# Supplementary Note: Stepwise Mutation of a Minibinder Against a Xenorhabdus Phage Protein

The target is a phage protein from Xenorhabdus, possibly one domain of a longer chain.

Target sequence: MNKYIVTYNGFSNTNTCLVSTQVAIDIDMNNNLAAQFLTILEDNALVHAQELDGNVTRVSVVGIYKL

Starting minibinder sequence, the first template: MKKLIEFMREAHSTARKAIKEGELIDADKYKEEIKNLTDDDDLKELVFRFVESYKDALKTGEKEKGLQDLRSYSVVFLFLVNQ

Modelled complex:
């Protein structure tokens, strides 16, 4: 299990940036492909973003830091 | 490693500019170039998805979404190369 800090932007359905922040995510990289890794980051960031602003419908990963 | 980093940064810079200007470029060349730089299937898949995001952005006219997608694929690519 690896720990990451993921920086992301969260957007409305009209592409307005509503959230720009970071989230800590635990991922088991041994069992994941690179495309699945990005999906996991996006899914976790989206949940975090929607807790901050329910109008967020999409996120974009802008930074990844391994702890 | 340094060739992969330079490749991705240059591809991202070129594709990003092309989306902003509405310019058609030969983006499929990046799919061929990555095959010559690495045998890593994960890195190749990221470039393939990067290229498709560029094409989708020109097809749909959704420039901001395209720029966001290009950035995300390049960020993951560079992260994996540098770990």

The structures, and every verdict on binding drawn from them, are computed predictions; nothing here is measured.

## Trial 1. Asp42Lys and Gln68Val

Two binder positions change. Asp42, on helix 3, rests against target Ala34. Gln68, on helix 4, lies against target Phe11 and Ser60, hydrogen-bonds to target Arg58, and makes a further hydrogen bond to Ser60 through its own backbone. The mutations put a positive charge at 42 and a purely hydrophobic side chain at 68.

The double variant's predicted affinity falls far below that of the template, which stays in place. The model does not settle on a reliable placement for the variant, so its new contacts cannot be read. One plausible factor is that valine's side chain cannot hydrogen-bond to Arg58 as glutamine's does, but the two mutations are not separated here.

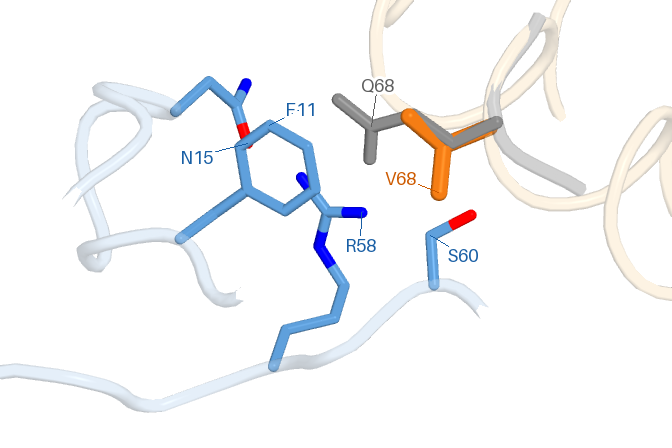
Gln68Val, with the old side chain in gray, the new one in orange, and target residues Phe11, Asn15, Arg58 and Ser60 in blue. In every panel, a dashed line is a polar contact in that particular model; the text counts only contacts that most of the models share.

## Trial 2. Glu64Gln

Glu64 sits on helix 4 of the binder and has no lasting contact with the target. The mutation removes its negative charge but keeps a side chain of similar size.

In the Glu64Gln variant, the interaction with the target is predicted to be strengthened, and this variant becomes the template. Gln64 now lies against target Asn15. A neutral amide probably sits more comfortably beside polar, uncharged asparagine than a carboxylate does. The gain comes despite two losses elsewhere: the hydrogen bond from binder Ser72 to target Ser60, and the contact of binder Leu80 with target Ala34.

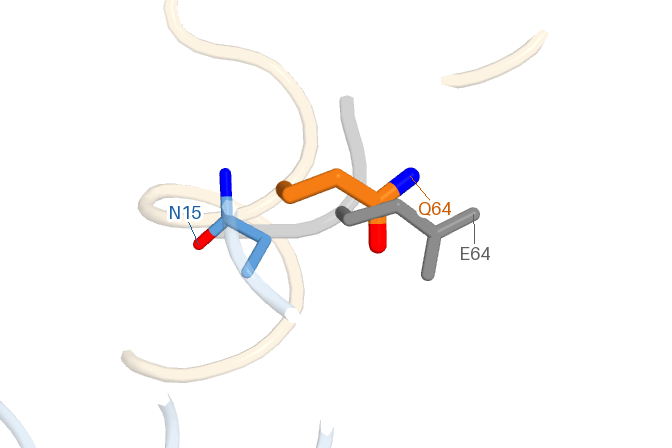
Glu64Gln, shown with target residue Asn15.

## Trial 3. Lys65Gln

Lys65, the next residue along helix 4, lies against target Arg58, so two positive charges sit close together. Glutamine takes away the binder's share of that repulsion.

The predicted binding call for Lys65Gln against the target is essentially no change, and the template stays as it is. Gln65 still rests on Arg58. The like charges therefore seem to cost little at this spot, perhaps because the contact itself is kept either way.

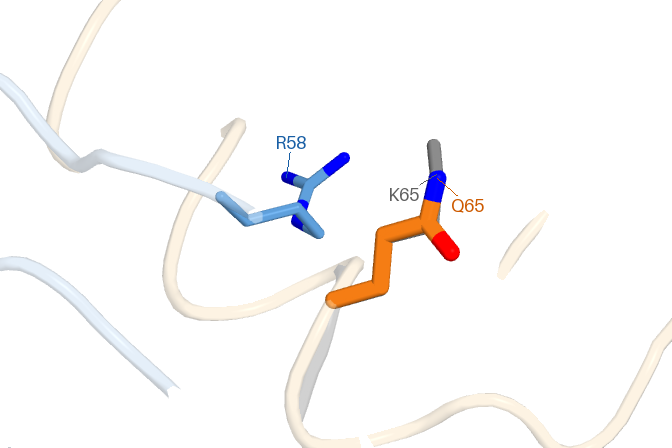
Lys65Gln, shown with target residue Arg58.

## Trial 4. Asp42Ile and Lys65Gln

In the current template, Asp42 touches target Leu33 and Ala34 and hydrogen-bonds to the backbone of Ala34. Isoleucine replaces it, while Lys65, still against target Arg58, again becomes glutamine.

This form of the binder is predicted to grip the target less tightly, and the template is kept. Ile42 lies against Ala34 and Ala35, and Gln65 gains a hydrogen bond to Asn15 while keeping Arg58. Binder Leu80 also picks up target Phe37, but binder Leu46, Arg49 and Gln64 lose their contacts with Ala34, Ala35 and Asn15 respectively. Since Lys65Gln alone is about neutral on this same template, Asp42Ile is the likelier source of the drop. Its hydrophobic side chain cannot replace the lost hydrogen bond.

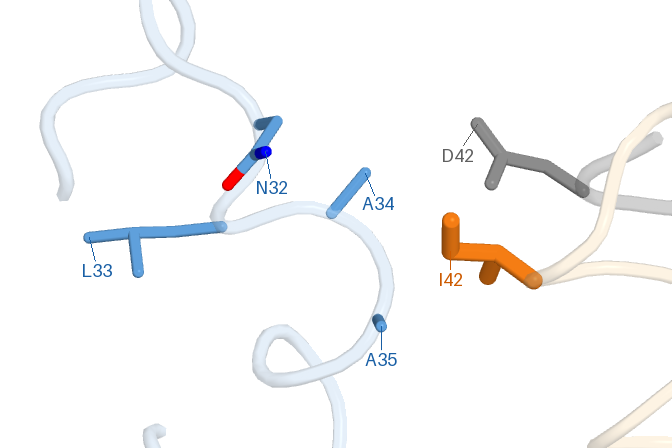
Asp42Ile, shown with target residues Asn32, Leu33, Ala34 and Ala35.

## Trial 5. His12Tyr and Ala15Leu

Both positions are on helix 1 of the binder, and neither residue has a steady contact with the target. The mutations introduce a larger aromatic side chain at 12 and a larger hydrophobic one at 15.

Put simply, the pair is predicted to make this binder stick to the target more tightly, and the double variant becomes the template. Neither new side chain touches the target. Elsewhere, Ser72 regains its hydrogen bond to Ser60 and Leu80 its contact with Ala34, while Asp42 loses its hydrogen bond to the Ala34 backbone. These mixed changes do not clearly explain the gain, and the two mutations cannot be credited separately.

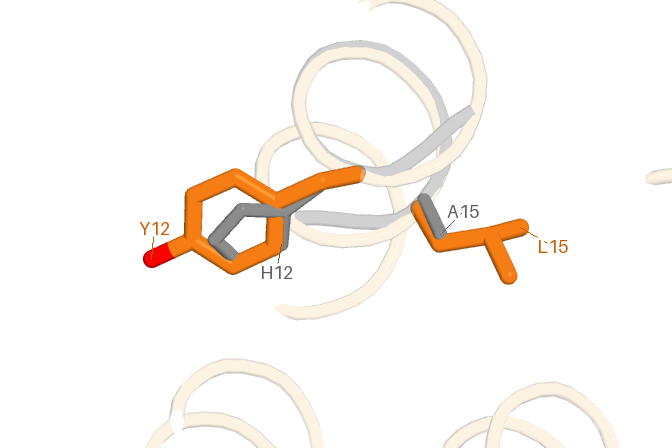
His12Tyr and Ala15Leu, with no target residue close enough to be drawn.

## Trial 6. Leu24Glu and Leu46Val

Leu24 lies in a binder loop without steady target contact. Leu46, on helix 3, rests against target Ala34. One mutation brings in a negative charge; the other shortens a hydrophobic side chain.

The double variant's affinity probably sinks far below that of the template, which is retained. Glu24 makes no steady contact, and Val46 still reaches Ala34. The visible losses are elsewhere: the hydrogen bond from Gln68 to Asn15, and the contact of Val76 with Phe37. The smaller valine may support the interface less well, but the charge at 24 could equally be responsible.

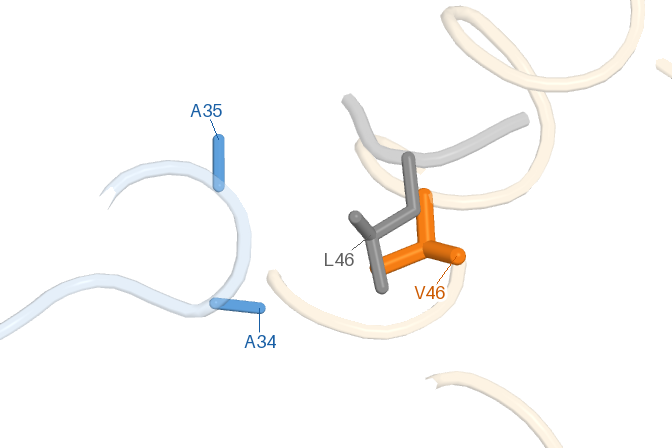
Leu46Val, shown with target residues Ala34 and Ala35.

## Trial 7. Glu45His

Glu45, on helix 3, makes only marginal contact with target Ala35. Histidine replaces its acidic side chain with an aromatic ring.

In the Glu45His variant, the interaction with the target is predicted to be weakened, so the template does not change. His45 has no steady contact with the target. Losing so slight a touch hardly accounts for the result, and the contacts offer no better explanation.

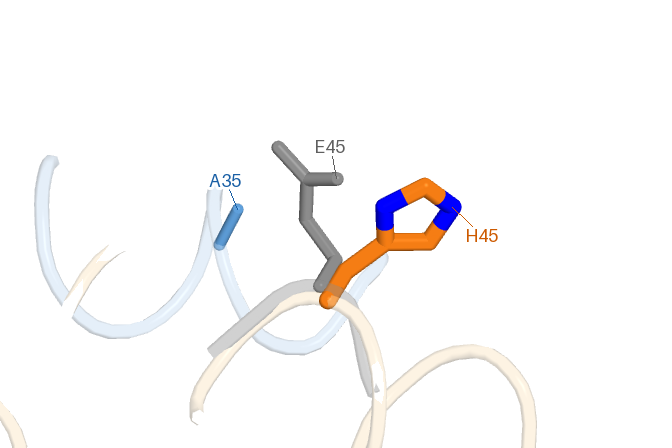
Glu45His, shown with target residue Ala35.

## Trial 8. Asp42Ile and Lys65Gln

This pair now meets a template that carries Tyr12 and Leu15. Here Asp42 touches target Leu33 and Ala34 without a hydrogen bond, and Lys65 lies against target Arg58.

The predicted binding call for the pair is a large loss, and the template stands. Ile42 keeps Ala34 but not Leu33, while Gln65 remains on Arg58. Leu46 loses Ala34, Gln64 loses its contact with Asn15, and Gln68 loses its hydrogen bond to the same asparagine. The likely reason is this wider loss of contacts, part of which also appears when the pair is placed on the earlier template.

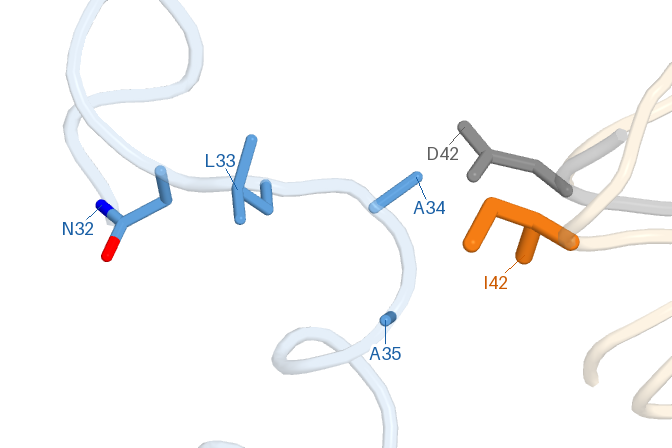
Asp42Ile on the later template, shown with target residues Asn32, Leu33, Ala34 and Ala35.

## Trial 9. Gln68Glu

Gln68 lies against target Phe11 and Ser60, hydrogen-bonds to target Asn15 and Arg58, and uses its backbone for another hydrogen bond to Ser60. Glutamate is almost the same size but negatively charged.

The Gln68Glu form of the binder is predicted to grip the target less tightly, and the template remains. Glu68 keeps Phe11, Ser60 and the backbone hydrogen bond, but the hydrogen bonds to Asn15 and Arg58 disappear. Their loss probably matters: an opposite charge near Arg58 does not, in this model, make up for the neutral amide.

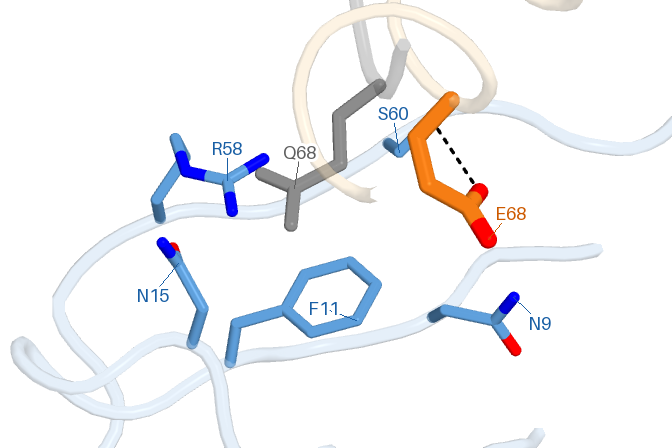
Gln68Glu, shown with target residues Asn9, Phe11, Asn15, Arg58 and Ser60.

## Trial 10. Glu45His and Lys65Gln

Glu45 only grazes target Ala35, and Lys65 lies against target Arg58. Both change together, to histidine and glutamine.

Put simply, the pair is predicted to make this binder stick to the target less tightly, and it is not carried forward. His45 still only grazes Ala35, Gln65 still rests on Arg58, and Arg49 loses its contact with Ala35. Glu45His alone is also predicted to weaken this template, so it may account for the drop; Lys65Gln brings no evident rescue.

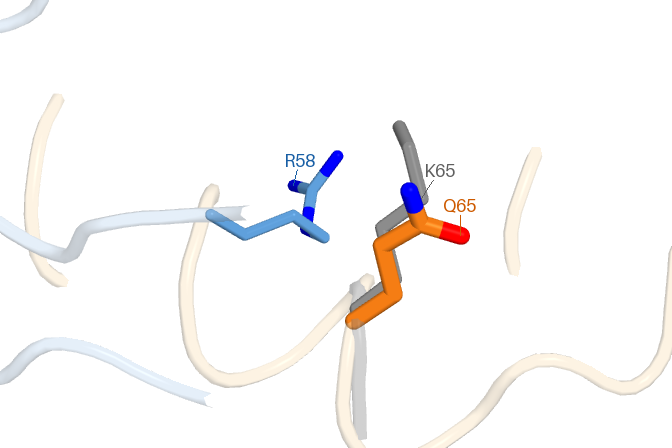
Lys65Gln in the double variant, shown with target residue Arg58.

## Trial 11. Glu45His and Val75Gly

Glu45 again becomes histidine, starting from its faint contact with target Ala35. On helix 4, Val75 lies against target Val62, Gly63 and Ile64; glycine removes its side chain entirely.

The double variant's affinity probably rises far above that of the template, and it takes over that role. The binder shifts on the target. His45 now hydrogen-bonds to Gln36 and touches Gln36 and Leu38, Asp42 moves from Leu33 and Ala34 to contact Phe37 and hydrogen-bond to its backbone, and Leu46 exchanges Ala34 for Leu38. Gly75 has no steady contact. Removing bulk at 75 may permit this new placement. As Glu45His alone is unfavorable, the gain seems to depend on Val75Gly, by itself or in combination.

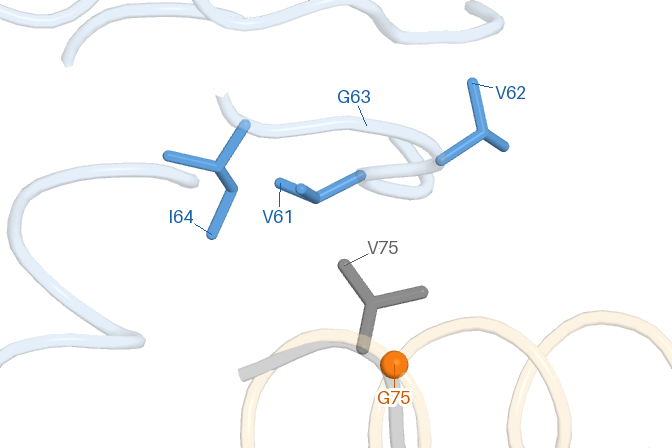
Val75Gly, shown with target residues Val61, Val62, Gly63 and Ile64.

## Trial 12. Lys44Gln and Phe79Gln

Lys44, on helix 3, has no steady target contact. Phe79, on helix 4, lies against target Tyr4, Phe37 and Ile64. Both become glutamine.

In this double variant, the interaction with the target is predicted to be greatly weakened, and the template holds. No dependable placement emerges, so the new contacts remain unknown. A likely factor is the replacement of an aromatic ring by a polar chain among largely hydrophobic neighbors, though Lys44Gln is not tested apart.

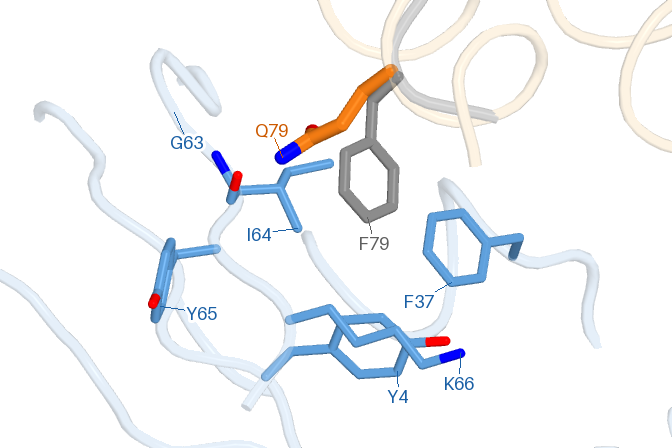
Phe79Gln laid onto the earlier design's pose, shown with target residues Tyr4, Phe37, Gly63, Ile64, Tyr65 and Lys66.

## Trial 13. Leu80Arg

Leu80, next to Phe79 on helix 4, rests against target Phe37. Arginine is longer and positively charged.

The predicted binding call for Leu80Arg against the target is a large loss, and the template is unchanged. Again the model finds no trustworthy placement. A charged side chain is probably a poor substitute for leucine beside the hydrophobic ring of Phe37.

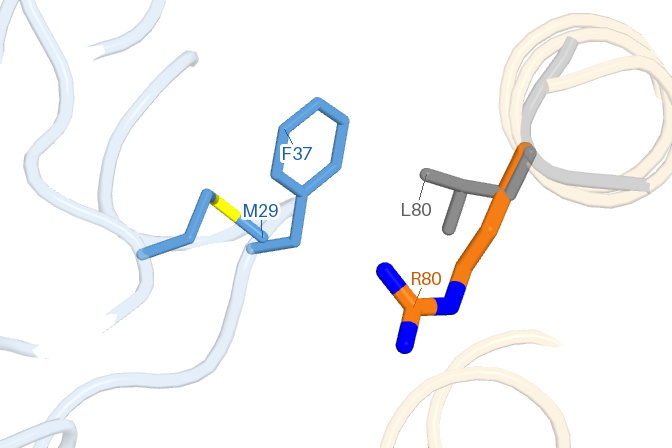
Leu80Arg laid onto the earlier design's pose, shown with target residues Met29 and Phe37.

## Trial 14. Arg49Lys

Arg49, on helix 3, touches target Leu38 and forms a salt bridge with target Glu42. Lysine keeps the positive charge on a different end group.

The Arg49Lys form of the binder is predicted to grip the target about as tightly, and the template stays. Lys49 still lies against Leu38, although the salt bridge no longer appears. Keeping a positive charge near Glu42 may be enough to hold binding level.

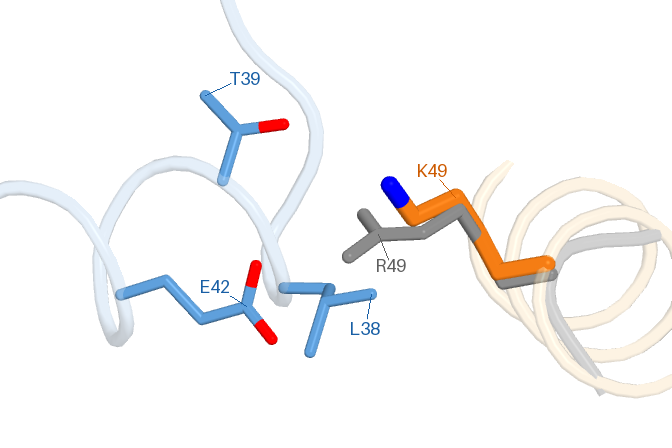
Arg49Lys, shown with target residues Leu38, Thr39 and Glu42.

## Trial 15. Ser72Asn and Gln83Met

Ser72, on helix 4, hydrogen-bonds to the backbone of target Val61. Gln83, in the loop at the end of the chain, makes slight contact with target Tyr4 and Lys66. The mutations bring a larger polar side chain at 72 and a hydrophobic one at 83.

Put simply, the pair is predicted to make this binder stick to the target far less tightly, and the template is kept. The variant has no reliable placement. Asparagine's extra size may be hard to fit at 72, but the effect of Gln83Met is not isolated.

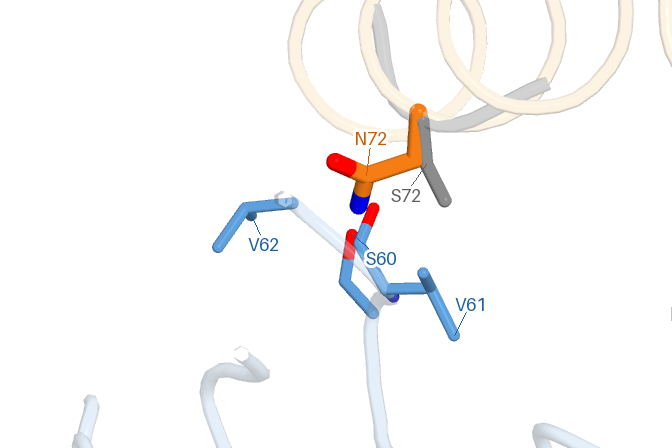
Ser72Asn laid onto the earlier design's pose, shown with target residues Ser60, Val61 and Val62.

## Trial 16. Gln68Tyr and Val76Ala

In this template, Gln68 lies against target Phe11 and hydrogen-bonds to target Arg58. Val76, also on helix 4, touches target Phe37, Val61 and Ile64. Tyrosine and alanine replace them.

The double variant's affinity probably sinks far below that of the template, which is not replaced. Tyr68 keeps Phe11 but loses the hydrogen bond to Arg58, while Ala76 touches only Leu38. His45 and Arg49 also leave Leu38, though Arg49 gains a hydrogen bond to Thr39 and Phe79 gains contact with Lys66. The smaller alanine probably gives up useful hydrophobic contact, but the shares of the two mutations remain unknown.

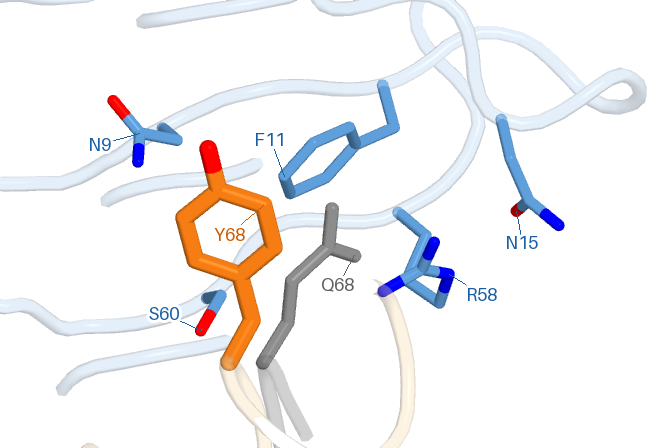
Gln68Tyr, shown with target residues Asn9, Phe11, Asn15, Arg58 and Ser60.

## The Final Design

The overall best is the Glu45His and Val75Gly variant from Trial 11, which also carries Glu64Gln, His12Tyr and Ala15Leu. It is predicted to bind far better than the starting design.

Final minibinder sequence: MKKLIEFMREAYSTLRKAIKEGELIDADKYKEEIKNLTDDDDLKHLVFRFVESYKDALKTGEKQKGLQDLRSYSGVFLFLVNQ

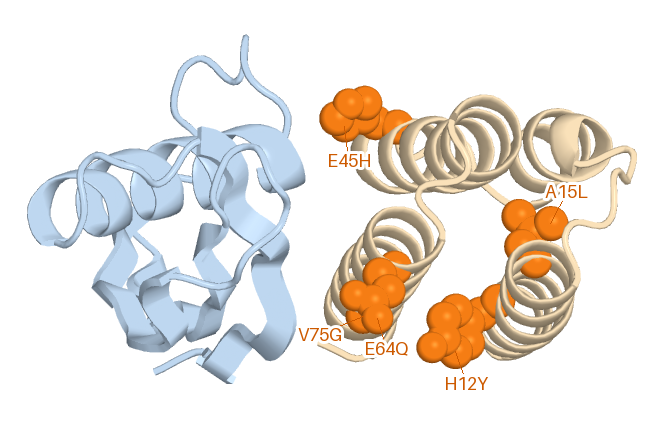
The whole final complex, with the target in pale blue, the binder in pale orange, and the side chains that differ from the start as orange spheres.

## What This Target Wants From a Binder

The predictions favor a hydrophobic stripe on helix 4 facing target Phe37, Val61 and Ile64: an aromatic residue at 79, leucine at 80 and valine at 76. Leucine at 46 adds contact with Leu38 from helix 3. Polar or charged replacements at 79 and 80 are best avoided, as is trimming at 46 or 76, though only the position 80 result comes from a single mutation.

Beside this stripe, position 68 favors a neutral side chain that can hydrogen-bond to Arg58. Valine, glutamate and tyrosine all fare worse there, with glutamate the only one tested alone. Position 72 seems to favor a small polar residue, with the same caution about paired mutations.

On helix 3, aspartate at 42 looks better than lysine or isoleucine, and a positive charge at 49 suits Glu42, whether from arginine or lysine. Histidine at 45 is favorable only in company with glycine at 75. Position 65 tolerates lysine or glutamine, and glutamine at 64 is preferred to glutamate. The benefit of Tyr12 and Leu15, away from the interface, remains unexplained.